# Shaping a minibinder against a DUF6966 protein

The target is a DUF6966 domain-containing protein from Pseudomonadota.

Target sequence: MGPKTEELICVLDQLAAMLESDGDTHWSLWMRKARARLMDSDYSGIEYLQQAYGGMGSFNDLILGQSHDNGVLCWKPGHVELNERFDELRNKAAKLSDFIKRNT

Starting binder: DIAEFFKYIFEYLYDIFQFLLKKVKDPEDRLDIRRIFQYLGKRFKSAIESFEASGSEEDLEEIIEILIEILEYIIEISQ

Predicted structure:
Amino acid sequence: MGPKTEELICVLDQLAAMLESDGDTHWSLWMRKARARLMDSDYSGIEYLQQAYGGMGSFNDLILGQSHDNGVLCWKPGHVELNERFDELRNKAAKLSDFIKRNT
Amino acid sequence: DIAEFFKYIFEYLYDIFQFLLKKVKDPEDRLDIRRIFQYLGKRFKSAIESFEASGSEEDLEEIIEILIEILEYIIEISQ
């Protein structure tokens, strides 16, 4: 397992934890499934991860730090900083997956 | 096909939105704007899927209404 794959596994672990903490079990599970495949040296995990990145409504468009109060969307405290960290990790995962795909 | 035409229009509006969003400097304002567009996009996706299943005039009207709302919001951001 190369250093870029190890780095991606770490990023996916952090993404999964962040998503779970924000209550997004769907994308948290997606990150964990991609991570599990990579941990098992199954590089189909790269293709599976990349399927999450698209346009409107995909993982690439996801915003964290929201809560519902009687059907009204509100911001949780610290939502700006949360999304800045999320954007960084999400972009890093995309770049690492592209690098691994091109070099395997 | 009418559904594919509307999907094309939506994708074009989405591209304009992304271009305008890059000009918004305040990260909190960017998140507020993205949230509104995400809501409209989810409504569009639901309306298009319903129209693809039903072909009903009601679903068609909902699609048009959503696209008008998106256009109005794009204009507001551009000011």

All structures and binding effects here come from computation, not measurement.

## The binder's first and second helices

Leucine 31 to lysine versus the starting binder: predicted to be far weaker. In the binder's second helix, Leu31 rests against target Trp75, Val80 and Asn83. The lysine candidate has no reliable modelled placement, perhaps because this largely nonpolar patch cannot accommodate a charge.

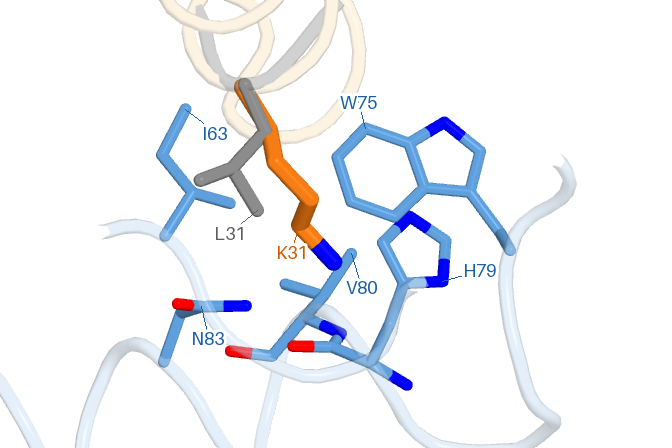
Leucine 31 (gray) to lysine (orange), overlaid on the earlier pose beside target Trp75, Val80 and Asn83 (blue). Each close-up shows one of several predicted models, with close polar atoms joined by dashes; some don't hold up in repeat predictions, and the text doesn't count them.

The phenylalanine 37 to glutamine variant is predicted to gain affinity. Phe37 grazes target Met56, whereas Gln37 grazes Asp61. The benefit may be indirect: binder Arg34 gains a salt bridge to target Asp87, and binder Gln38 moves its hydrogen bond from the backbone of target Asp61 to that of Ile63. This candidate becomes the running best.

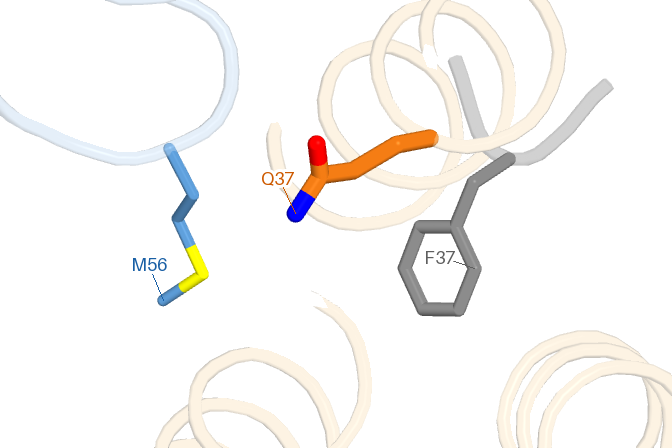
Phenylalanine 37 to glutamine, beside target Met56.

The leucine 40 to phenylalanine variant is expected to bind less strongly. Neither side chain makes lasting contact from this second-helix position, so the contacts leave the loss unexplained.

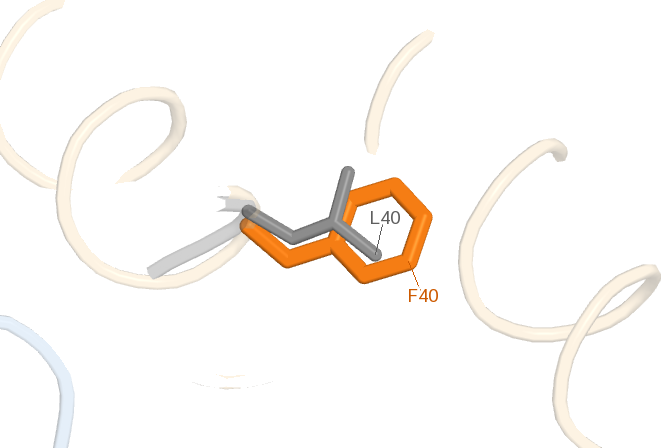
Leucine 40 to phenylalanine, with no target residue nearby.

Phenylalanine 10 to tyrosine versus the running best: computed to be weaker. Both rings reach from the first helix to target Met56, and tyrosine adds hydrogen bonds to the backbone of Met56 and Gly57. However, binder Tyr14 loses its hydrogen bond to target Asp61, which may outweigh them.

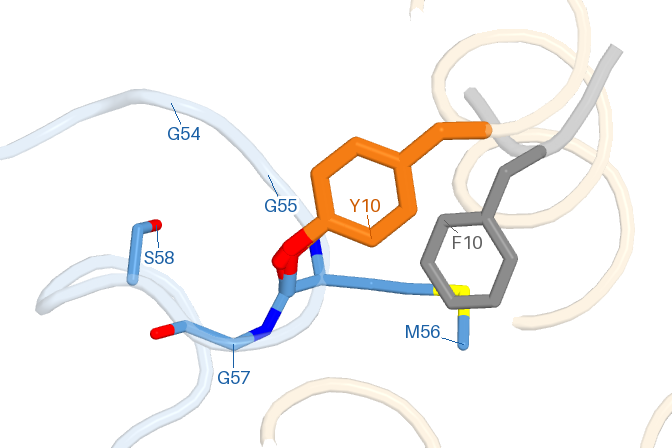
Phenylalanine 10 to tyrosine near target Met56 and Gly57, with the old binder overlaid on the new pose.

## Around the target's Trp75

The aspartate 32 to phenylalanine variant loses predicted affinity. Asp32, in the second helix, hydrogen-bonds to target Trp75. Phenylalanine cannot replace that bond and only brushes the tryptophan.

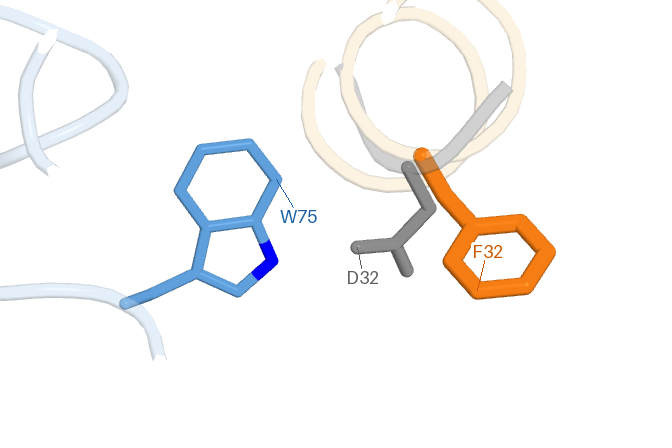
Aspartate 32 to phenylalanine, beside target Trp75.

The candidate combining leucine 31 to glutamine, arginine 34 to glutamate and arginine 35 to tyrosine is expected to bind less strongly. Gln31 adds hydrogen bonds to target Asn83 and the Val80 backbone, and Tyr35 reaches target His68, but Glu34 cannot keep the salt bridge to target Asp87. That loss is a plausible cause, though the changes cannot be separated.

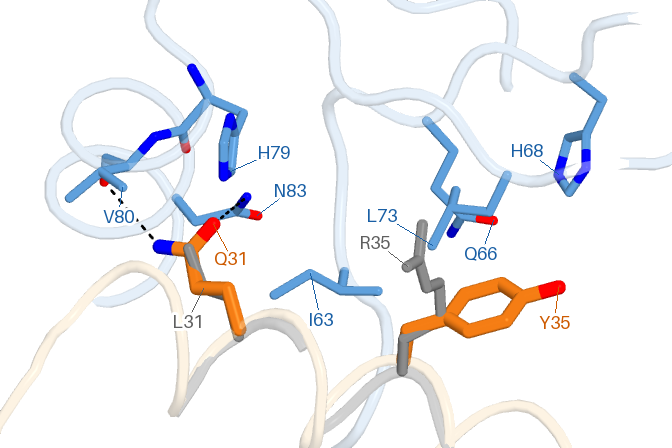
Leucine 31 to glutamine and arginine 35 to tyrosine, with target His68, Val80 and Asn83.

Aspartate 32 to leucine versus the running best: modelled as weaker. Leucine makes no sustained contact with target Trp75, and binder Tyr14 and Gln38 also lose their hydrogen bonds to the target. Again, a nonpolar side chain seems a poor substitute for this hydrogen-bond acceptor.

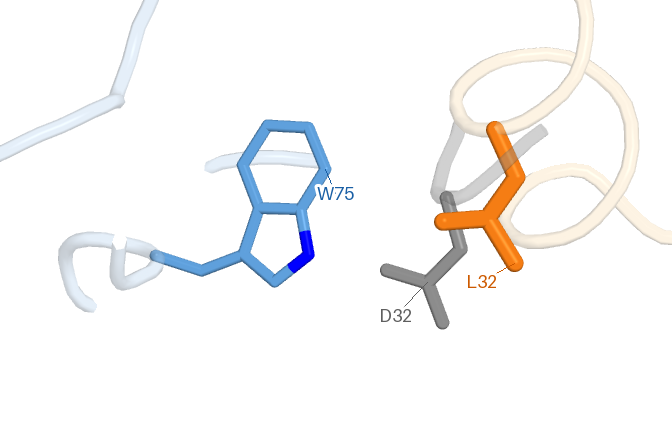
Aspartate 32 to leucine, beside target Trp75.

The leucine 31 to phenylalanine variant is predicted to lose affinity. Both side chains touch target Trp75, His79, Val80 and Asn83, so the contacts give no explanation. The larger, rigid ring may simply fit less well.

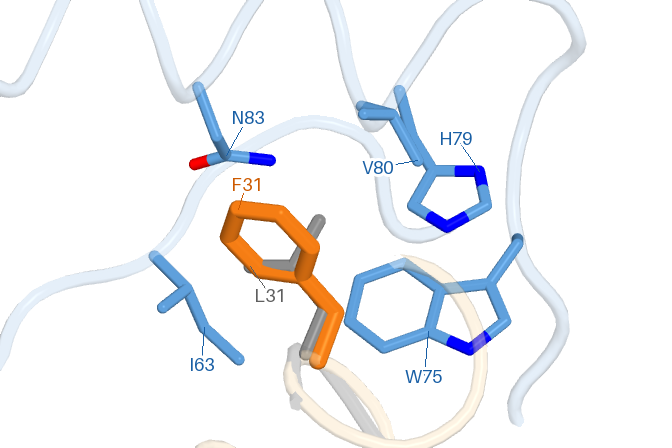
Leucine 31 to phenylalanine, among target Trp75, His79, Val80 and Asn83.

The candidate with glutamate 28 to tyrosine, leucine 31 to histidine and glutamine 38 to phenylalanine is expected to bind less strongly. Tyr28 adds contact with target Val80, and His31 with target Ile63. Phe38 trades a hydrogen bond to the Ile63 backbone for packing against target Gly57, Asp61 and Leu62. Broader contact need not mean a better fit, but no single change can be blamed.

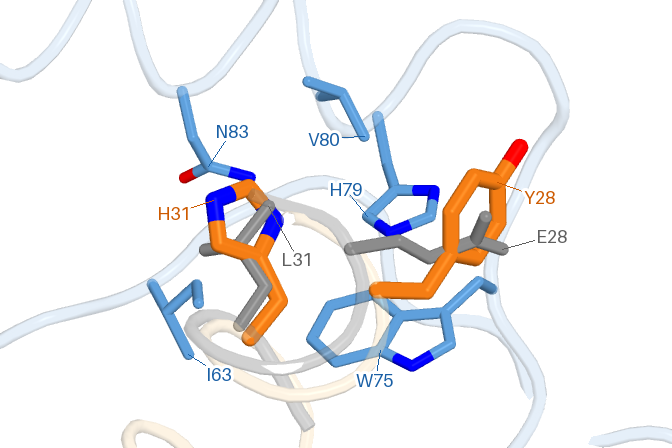
Leucine 31 to histidine and glutamate 28 to tyrosine, near target Ile63, His79 and Val80.

## The target's Met56 loop and nearby acidic residues

Tyrosine 8 to glutamate, arginine 34 to lysine and glutamine 38 to methionine versus the running best: predicted to be weaker. Position 8, in the first helix, makes no lasting target contact either way. Met38 lies against target Gly57, Asp61 and Leu62 in place of glutamine's hydrogen bond. The shorter Lys34 loses the bridge to target Asp87 while staying near the positive Arg90, a possible penalty, and binder Asp32 loses its bond to target Trp75.

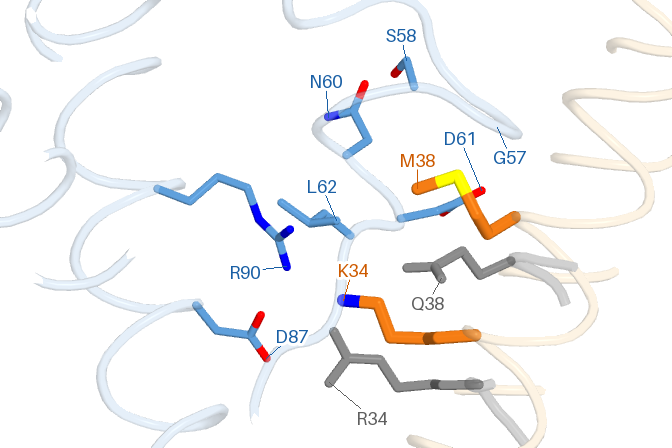
Arginine 34 to lysine and glutamine 38 to methionine, with target Asp61, Asp87 and Arg90.

The glutamate 11 to proline variant loses computed affinity. Contact between Glu11 and target Met56 disappears, as does the bond from binder Tyr14 to target Asp61. Proline lacks a backbone amide hydrogen and may distort the first helix.

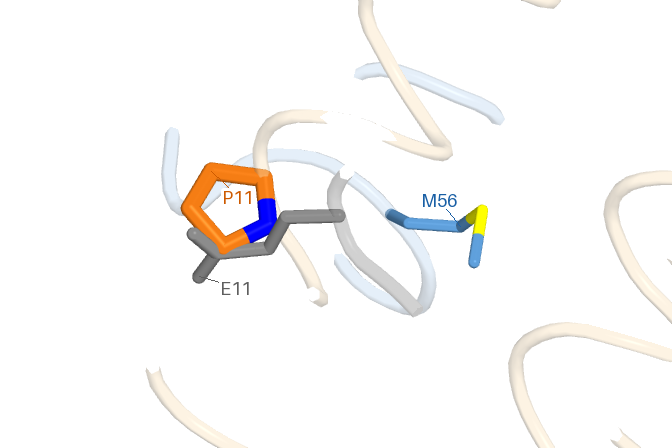
Glutamate 11 to proline, near target Met56.

The tyrosine 14 to asparagine variant is expected to bind less strongly. This first-helix position still touches target Met56, but asparagine appears too short to keep the hydrogen bond to Asp61.

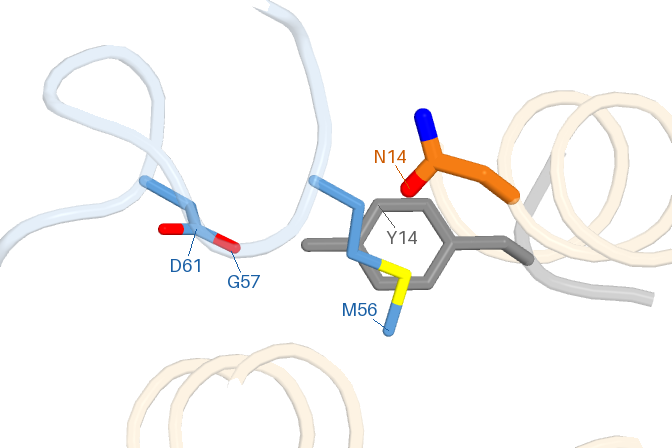
Tyrosine 14 to asparagine, with target Met56, Gly57 and Asp61.

Lysine 45 to phenylalanine versus the running best: modelled as weaker. Lys45, in the second helix, only skims target Met56 and Gly57, while phenylalanine settles against Met56. Binder Pro27 loses contact with target Val80, so the ring may nudge the whole helix.

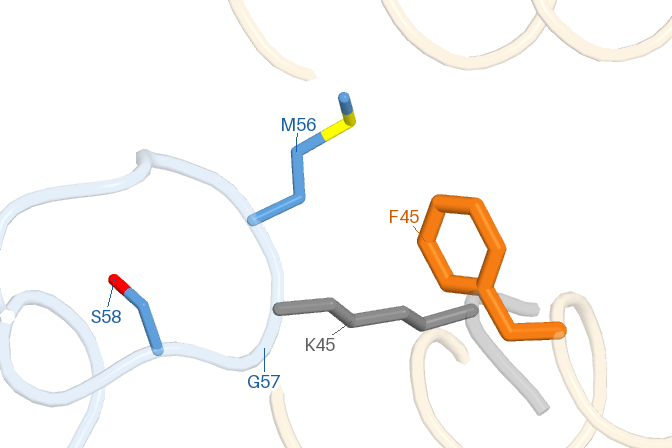
Lysine 45 to phenylalanine, beside target Met56, Gly57 and Ser58.

The arginine 34 to tryptophan variant suffers a large loss of predicted affinity. Arg34 lies against target Ile63 and pairs with Asp87, whereas the new candidate finds no dependable binding position. Added bulk and lost charge may both contribute.

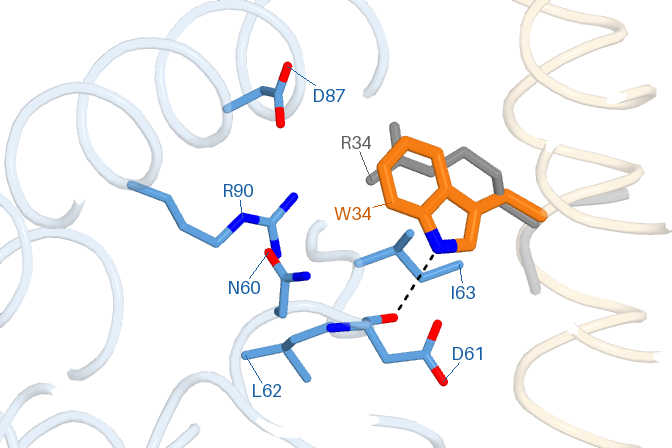
Arginine 34 to tryptophan, near target Ile63, Asp87 and Arg90.

## Across the helical binding face

The candidate with phenylalanine 10 to leucine, leucine 31 to isoleucine and glutamine 38 to methionine is expected to bind far more strongly. Leu10 keeps contact with target Met56. Ile31 exchanges target His79 for Ile63 while retaining Trp75, Val80 and Asn83. Met38 again replaces a hydrogen bond with packing along target Gly57, Asp61 and Leu62.

A better nonpolar fit may explain the gain, which comes even though binder Asp32 loses its bond to target Trp75. No change earns the credit alone, and Met38 also appears in an earlier, less favored candidate. All three carry forward into the running best.

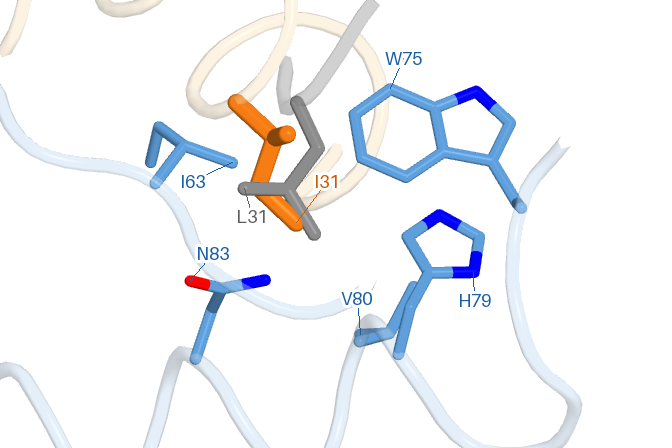
Leucine 31 to isoleucine, among target Ile63, Trp75, Val80 and Asn83.

Isoleucine 48 to leucine versus the running best: predicted to be stronger. Neither side chain engages the target consistently, yet binder Arg35 trades packing against target Gln66 and Leu73 for a hydrogen bond to Gln66, and binder Gln37 settles against target Asp61. A small adjustment of the second helix may be responsible. The change is kept.

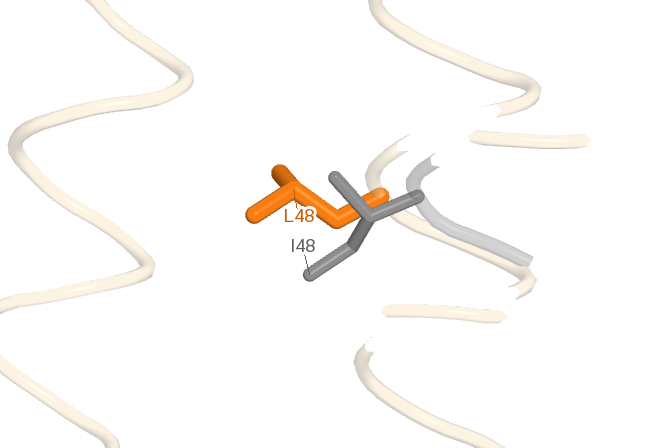
Isoleucine 48 to leucine, with no target residue nearby.

The tyrosine 14 to alanine variant loses a great deal of computed affinity. Tyr14 covers target Gly55, Met56 and Asp61 and hydrogen-bonds to Asp61. Alanine touches only Gly55, suggesting that the tyrosine's reach matters.

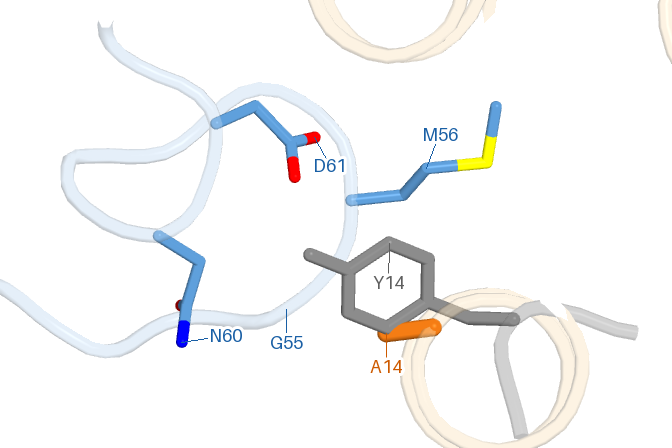
Tyrosine 14 to alanine, with target Gly55, Met56 and Asp61.

The candidate with glycine 41 to tyrosine, lysine 42 to glutamine and lysine 45 to alanine is expected to bind far less strongly. In the second helix, Gly41 and Lys42 lightly touch the target loop at Gly57, and Lys45 by now hydrogen-bonds to its Met56 backbone. The candidate yields no trustworthy bound structure. Tyrosine may crowd the loop and alanine may forfeit the bond, but neither is tested alone.

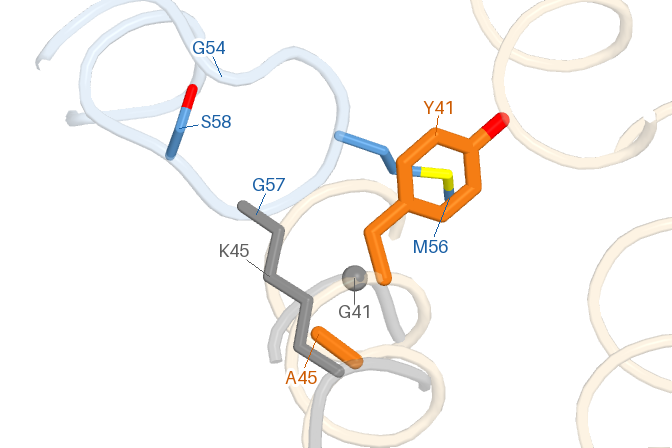
Glycine 41 to tyrosine and lysine 45 to alanine, overlaid on the earlier pose near target Met56 and Gly57.

## The whole interface

The best design carries Leu10, Ile31, Gln37, Met38 and Leu48. Its interface is confidently modelled, and it is predicted to bind far more strongly than the start.

Final binder: DIAEFFKYILEYLYDIFQFLLKKVKDPEDRIDIRRIQMYLGKRFKSALESFEASGSEEDLEEIIEILIEILEYIIEISQ

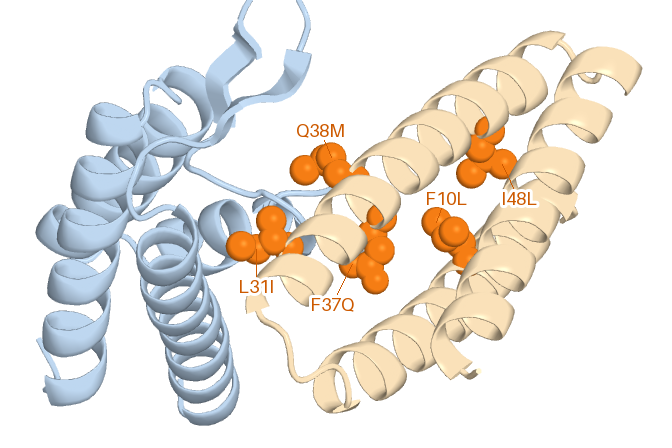
The final complex, with the target pale blue, the binder pale orange and changed side chains as orange spheres.

The predictions favor a binder that spans the target's Met56 loop and its Ile63, Trp75 and Val80 patch. At the loop, they favor tyrosine at binder position 14, reaching target Asp61, and glutamine over phenylalanine at 37. At the patch, they favor a branched aliphatic side chain at 31, with isoleucine doing best in combination with Leu10 and Met38. Between these regions, binder Arg34 pairs with target Asp61 and Asp87 in the final model. Away from direct contact, leucine is preferred at 40 and 48.

The predictions disfavor lysine or phenylalanine at binder position 31, nonpolar replacements for Asp32, replacing Arg34, shortening Tyr14 and proline at 11. They also count against tyrosine at 10 and phenylalanine at 45, even though both add contact with the target.